Student: The target is a DUF559 domain-containing protein from Pseudomonadota.

Target sequence: MNNQKQIARNLRKNQTLQEQIMWKLLRNRQLSNYKFRRQYVIGKYIVDFVCREKKLIIEIDGGQHNEQKNIEYDKERTEFLEHEGYRVIRFWNNDINKNLEGIYKKILESLD

Starting antibody Fv: VH: QVQLQQSGPRLVRPSQTLSLTCAISGDSISNSYYLWSWIRQSPSRGLEWLGRTFHFLTFTNDYAVSVKSRITVNPDTSRNQFTLQLNSVTPEDTALYYCARLEISLSAFDIWGQGTLVTVSS VL: QSALTQPASVSGSPGQSITISCTGTSSDVGSLNSVSWYQQHPDKAPKVLLYEVSKRPSGVSSRFSGSKSGNTASLTISGLQAEDQADYHCSSFGEDEPLVFGGGTKLTVL

Predicted starting complex, target first:
């Protein structure tokens, strides 16, 4: 069994409120008819949201600590995803909580 | 100050539709910082989340799996209110019904209506 | 529906500390920081005490604190007072539901 695919299936069942709100914006081709997938496996990594057609990854960060170990892991992950041709945009939970219109506009710009 | 005022019948016969209204004052149902929810409470089941409505560009709804086939939540921007409709009720739907506001930044219900006790019986 | 497990009742004397548990699964309480606690006095609607496991809204006494270990969240009430006698409910996001509640705990102050 592919462990990453099983982990991704479990994550799709359990979403923060901010992830649930983001999915409401992205699902059913609501952003310019692009299809997004959630908790999707790319290599050994699981990404929050991806539009494969535009190679756009959207990630929601909950304000994790800036420890050196976390910084190095994030750097490796980003390098891999960019090497695979993806562009990664990131939003904080607070952006979703207070500036949903700005998030919507940023995603549209990134899909263009 | 924001208040939620509930109204609706307190007695409903089995197989009929339970319908309750939650009127919002001091805020807008279209405010994208909040989700507007229905929650019920019974001695045997405690608090049970039923569903919610949320506005950004359009209204979208989520419903609890246990009632998904029978429930509708209807926002009404002109009256600044939202309704619960629960079809085909049985005595197991007897409960104290609350509407509540979920504040997104807390991920928690910060304002509740006064509650409406609905009895389902013949 | 899979509910969060709380003890049916707890009791304590004025001035003591008590703890109320809320046990879920690795998929909800264990993996998410979304646990909230509500206080409900008789014939009143619930009132939020804590959100995101341990955060207090404005106006909630520092006598209420929260923590999480493994799949169990805990509400601790220090310096127990008569007015703390109420029902206490936890909530979290659920496995297949956007939100679930615990069964509730009746706190008696002796």
């Amino acid at each position: 069994m592919n462990n990453q695919k099983q982990i991704a299936r479990n994550l799709r069942k359990n979403q923060t409120l901010q992830e649930q709100i983001m999915w409401k914006l992205l699902r059913n081709r609501q952003l310019s008819n692009y299809k997004f997938r959630r908790q999707y496996v790319i290599g050994k990594y699981i990404v929050d949201f991806v539009c494969r057609e535009k190679k756009l990854i959207i990630e929601i960060d909950g304000g994790q600590h800036n420890e050196q170990k976390n910084i190095e892991y994030d750097k490796e992950r980003t390098e891999f995803l960019e090497h695979e041709g993806y562009r990664v945009i990131r939003f904080w939970n607070n952006d979703i909580n207070k500036n949903l219109e700005g998030i919507y506009k940023k995603i549209l710009e990134s899909l263009d | 100050q924001v208040q939620l005022q509930q109204s609706g019948p307190r007695l409903v016969r089995p197989s009929q539709t339970l319908s309750l209204t939650c009127a919002i004052s001091g805020d807008s149902i279209s405010n994208s910082y909040y989700l507007w929810s229905w929650i019920r409470q019974s001695p045997s089941r405690g608090l049970e989340w039923l569903g919610r409505t949320f506005h950004f560009l359009t209204f979208t709804n989520d419903y609890a799996v246990s009632v998904k086939s029978r429930i509708t939540v209807n926002p009404d921007t002109s009256r600044n209110q939202f309704t619960l409709q629960l079809n085909s009720v049985t005595p197991e739907d007897t409960a104290l019904y609350y509407c509540a506001r979920l504040e997104i930044s807390l991920s928690a219900f910060d304002i509740w209506g006064q509650g409406t006790l609905v009895t389902v019986s013949s | 529906q899979s509910a969060l497990t709380q003890p049916a009742s707890v009791s304590g004397s004025p001035g003591q500390s008590i703890t109320i548990s809320c046990t879920g699964t690795s998929s909800d309480v264990g993996s998410l920081n979304s646990v909230s606690w509500y206080q409900q006095h008789p014939d009143k609607a619930p009132k939020v005490l804590l959100y995101e496991v341990s955060k207090r809204p404005s106006g909630v006494s520092s006598r209420f604190s929260g923590s999480k270990s493994g799949n169990t969240a805990s509400l601790t009430i220090s310096g127990l007072q008569a007015e703390d006698q109420a029902d206490y409910h936890c909530s979290s996001f659920g496995e297949d539901e956007p939100l679930v509640f615990g069964g509730g705990t009746k706190l008696t102050v002796l």

Tutor: All structures and binding changes discussed here are computational predictions, not experimental observations.

Student: With each chain numbered sequentially, the first variant is VH Thr60Asp/Ser105His. Thr60 hydrogen-bonds to target Lys24, and Ser105 rests against target Asn97. What happens?

Tutor: The pair is disfavored by the calculation, so the starting design remains our baseline. The variant has no reliable pose from which to read new contacts. Aspartate might seem a natural partner for lysine, but its effect cannot be separated from that of the bulkier histidine.

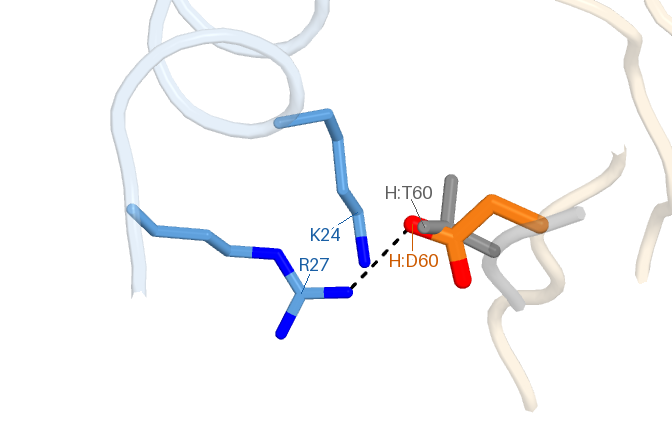
VH Thr60Asp, with the old side chain in gray, the new one in orange, and target Lys24 and Arg27 in blue. These views use one predicted model apiece and draw its polar contacts as dashes; the text follows the consensus of the predictions, so the two can differ.

Student: What about VH Tyr33Asp/Asn61His? Tyr33 lies against target Asn97 and Lys98 and hydrogen-bonds to the Lys98 backbone, while Asn61 only grazes target Lys24.

Tutor: The calculation disfavors it, and its contacts are uncertain. Trading a broad aromatic ring for a short carboxylate may cost packing against the target helix, though the histidine could also contribute.

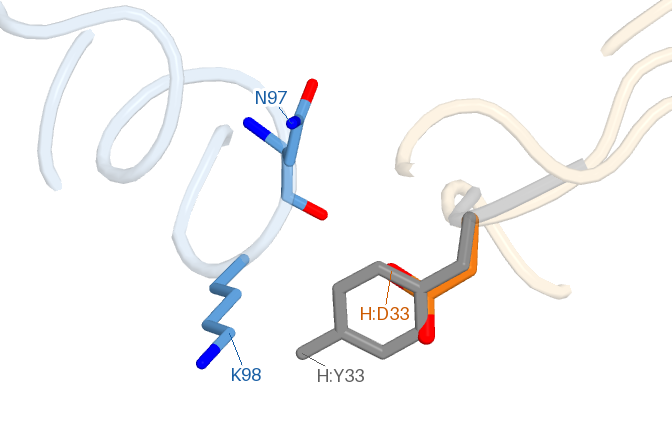
VH Tyr33Asp beside target Asn97 and Lys98.

Student: VH Leu35Phe comes with VL Glu95Asp. The leucine contacts target Leu17, and the glutamate lies along target Lys13. How do they fare?

Tutor: They are disfavored, with no dependable pose. Both keep their chemical class, so size may matter: phenylalanine could crowd Leu17, or aspartate could fall short of Lys13.

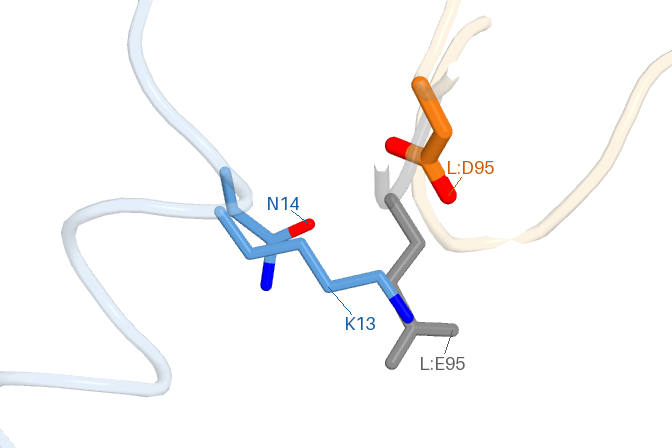
VL Glu95Asp near target Lys13 and Asn14.

Student: Next is VH Phe56Trp with VL Leu32Tyr. Phe56 nestles among target Leu25, Leu100, Glu101 and Tyr104, while Leu32 just brushes target Asn14 and Thr16.

Tutor: This variant is disfavored by the calculation. Neither new ring can be placed with confidence. Tryptophan may be too large for that mostly hydrophobic patch, but the tyrosine could share the blame.

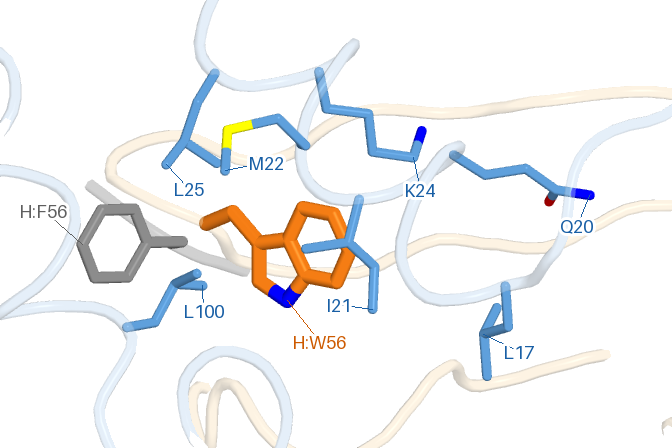
VH Phe56Trp laid onto the baseline pose, with target residues including Ile21, Lys24, Leu25 and Leu100.

Student: And VH Phe56Val alone, at that same patch?

Tutor: The calculation disfavors it too. There is no trustworthy pose, but valine probably cannot span the surface that phenylalanine covers. Being hydrophobic seems insufficient here without the appropriate size and shape.

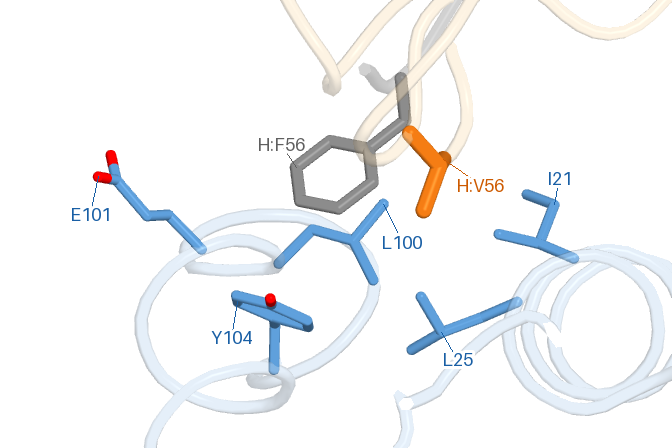
VH Phe56Val with target Ile21, Leu25, Leu100, Glu101 and Tyr104.

Student: VH Ser105Tyr replaces the small CDR-H3 residue next to target Asn97. What is the result?

Tutor: It is disfavored, and the new contacts are unresolved. Together with the earlier histidine variant, this suggests that the position has little room for a ring.

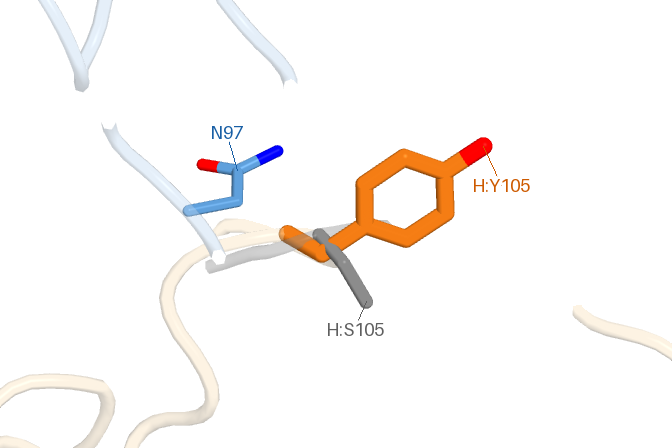
VH Ser105Tyr beside target Asn97.

Student: In CDR-L3 we have VL Asp96Glu/Pro98Leu. Asp96 makes only glancing contact with target Lys13, as Pro98 does with target Gln20.

Tutor: This pair is favored by the calculation and becomes the baseline. Leu98 packs against target Gln20 and hydrogen-bonds to it through its own backbone, while Glu96 only skims target Asn14. Replacing proline frees a backbone NH and relaxes a constraint on the loop, which may explain the gain, although neither substitution is tested alone.

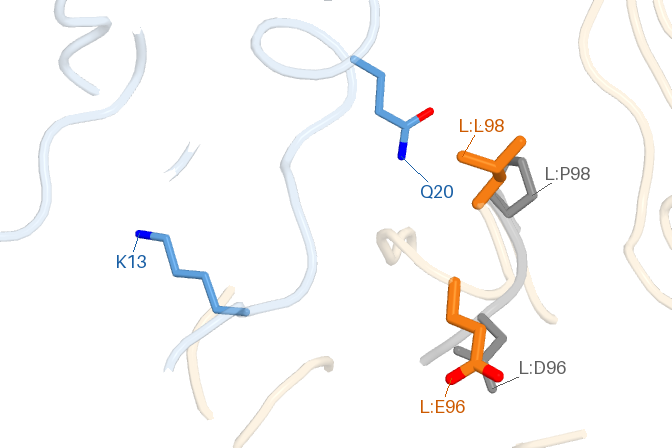
VL Asp96Glu/Pro98Leu with target Lys13 and Gln20.

Student: On that baseline, what does VL Gly94Ser do? The glycine is in faint contact with target Asn14 and Gln15.

Tutor: The calculation strongly disfavors it and gives no reliable pose. Those faint contacts do not explain so large an effect. The loop may need backbone angles that suit glycine, or there may be no space for a side chain.

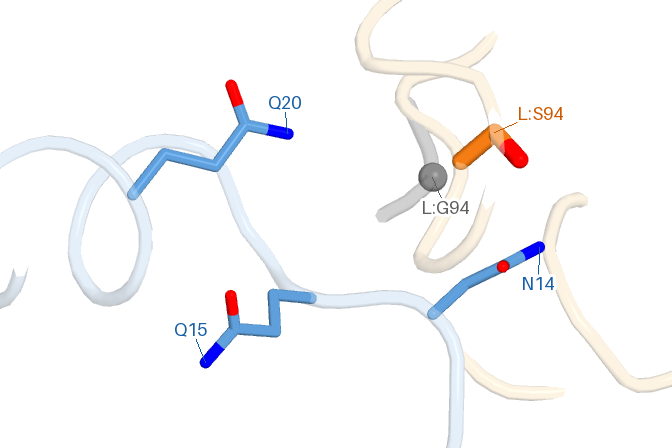
VL Gly94Ser laid onto the baseline pose, with target Asn14, Gln15 and Gln20.

Student: Suppose VL Gly94Ser is combined with VH Ser107Ala. Ser107 hydrogen-bonds to target Gln18.

Tutor: That is also strongly disfavored, with the binding geometry unsettled. Alanine lacks serine's hydrogen-bonding hydroxyl, but Gly94Ser alone already carries a large penalty, so we learn little about VH position 107.

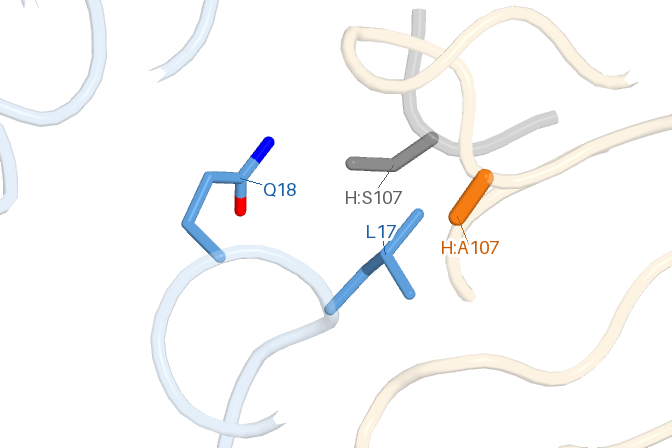
VH Ser107Ala beside target Leu17 and Gln18.

Student: How about VH Leu102Val with VL Ser34Gln? Leu102 sits against target Leu17, and Ser34 has no consistent contact with the target.

Tutor: The calculation favors this variant, and both substitutions join the baseline. Gln34 packs against target Thr16 and hydrogen-bonds to Gln18 and the backbone of Leu17. Val102 now scarcely reaches Leu17, and VH Ile104 loses its packing there, while VL Glu95 gains contact with target Gln15. Glutamine's longer reach to polar partners plausibly outweighs the lost packing, though valine's own effect is unknown.

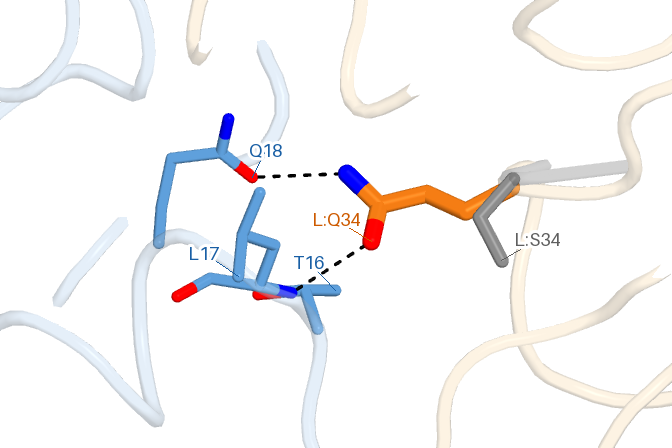
VL Ser34Gln with target Thr16, Leu17 and Gln18.

Student: Then VH Phe109Ile is paired with VL Gln34Ser. Phe109 makes no lasting target contact, and Gln34 has the contacts you just described.

Tutor: The combination is strongly disfavored and cannot be positioned confidently. Serine is probably too short to keep glutamine's hydrogen bonds. Phe109 might also support CDR-H3 from within the antibody, so the reversal need not account for everything.

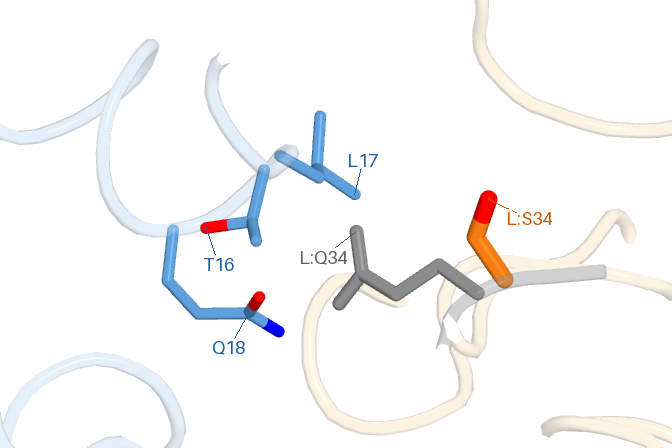
VL Gln34Ser with target Thr16, Leu17 and Gln18.

Student: What if VH Phe56Val accompanies VL Gln34Leu? That changes both the ring among target Leu25, Leu100, Glu101 and Tyr104 and the amide beside Thr16, Leu17 and Gln18.

Tutor: It is strongly disfavored by the calculation, again without a dependable pose. Leucine offers bulk but no side-chain hydrogen bonds, which likely adds to the cost of Phe56Val, already disfavored in the starting design.

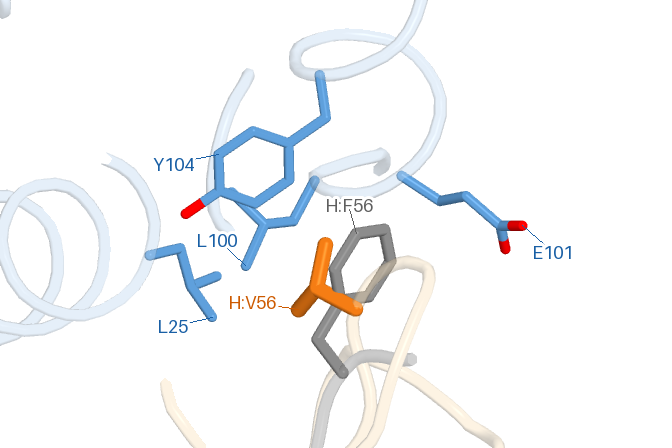
VH Phe56Val with target Leu25, Leu100, Glu101 and Tyr104.

Student: Consider VH Ile104Thr/Ser107Gln. Ile104 contacts target Ile21 and Asn97, and its backbone hydrogen-bonds to target Gln18. Ser107 also bonds to Gln18 and lies against target Leu17.

Tutor: The calculation strongly disfavors the pair, leaving the new contacts unclear. Threonine may offer Ile21 too little nonpolar surface, and glutamine may be too long where serine already reaches its partner.

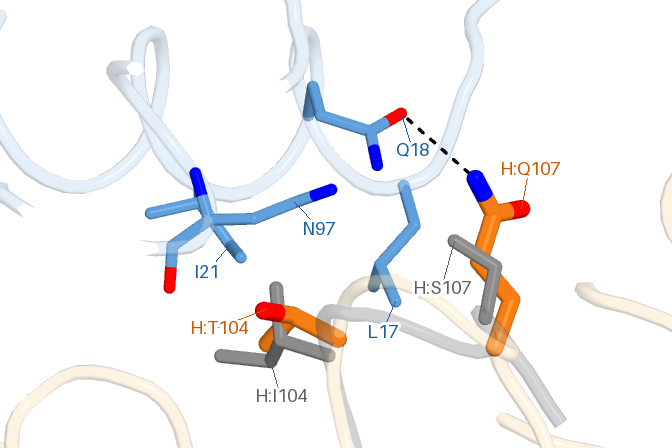
VH Ile104Thr/Ser107Gln with target Leu17, Gln18, Ile21 and Asn97.

Student: What does VL Asn33Lys do? This CDR-L1 asparagine only brushes target Gln64.

Tutor: It is favored by the calculation and is kept. Lys33 lies against target Thr16, while VL Leu32 loses its packing against target Asn14. No salt bridge appears for the lysine, so the benefit may come from its long aliphatic stem.

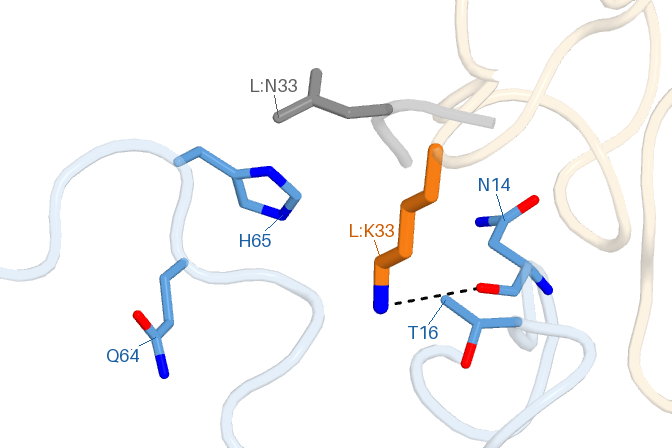
VL Asn33Lys with target Asn14, Thr16, Gln64 and His65.

Student: Which design comes out best overall?

Tutor: The one carrying VH Leu102Val and VL Asn33Lys/Ser34Gln/Asp96Glu/Pro98Leu. The calculation strongly favors it over the start, with moderate confidence in its modelled interface.

Its sequence is: VH: QVQLQQSGPRLVRPSQTLSLTCAISGDSISNSYYLWSWIRQSPSRGLEWLGRTFHFLTFTNDYAVSVKSRITVNPDTSRNQFTLQLNSVTPEDTALYYCARVEISLSAFDIWGQGTLVTVSS VL: QSALTQPASVSGSPGQSITISCTGTSSDVGSLKQVSWYQQHPDKAPKVLLYEVSKRPSGVSSRFSGSKSGNTASLTISGLQAEDQADYHCSSFGEEELLVFGGGTKLTVL

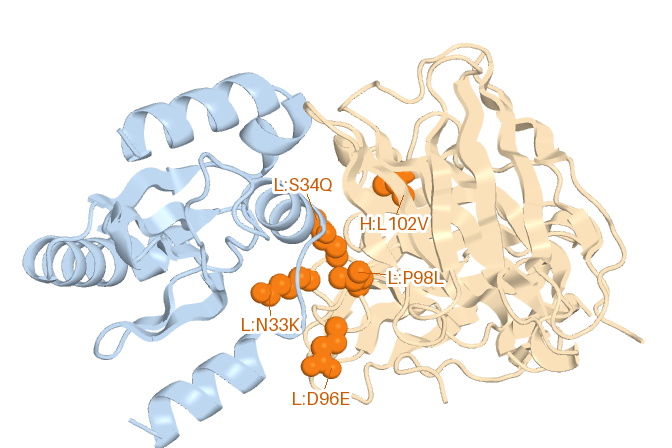
The whole final complex, with the target in pale blue, the binder in pale orange and the side chains that differ from the start as orange spheres.

Student: So what does this target want from a binder?

Tutor: The predictions favor keeping VH's aromatic and aliphatic side chains against the target helices: Tyr33 on Asn97 and Lys98, Phe54 and Ile104 on Ile21, Leu35 on Leu17, and Phe56 among Leu25, Leu100 and Tyr104. In the model, VH Thr60 also hydrogen-bonds to target Lys24, and VH Asp62 forms salt bridges with Lys24 and Arg27.

The favored variants all add VL contacts along the target stretch from Thr16 to Gln20. They place a long side chain at position 33 against Thr16, a hydrogen-bonding glutamine at 34 beside Leu17 and Gln18, and leucine instead of proline at 98 against Gln20.

The predictions argue against replacing VL Gly94, shrinking VH Phe56 or putting a ring at VH position 105. With less certainty, because the evidence comes from paired substitutions, they also favor retaining the amide at VL 34, a nonpolar side chain at VH 104 and the small serine at VH 107.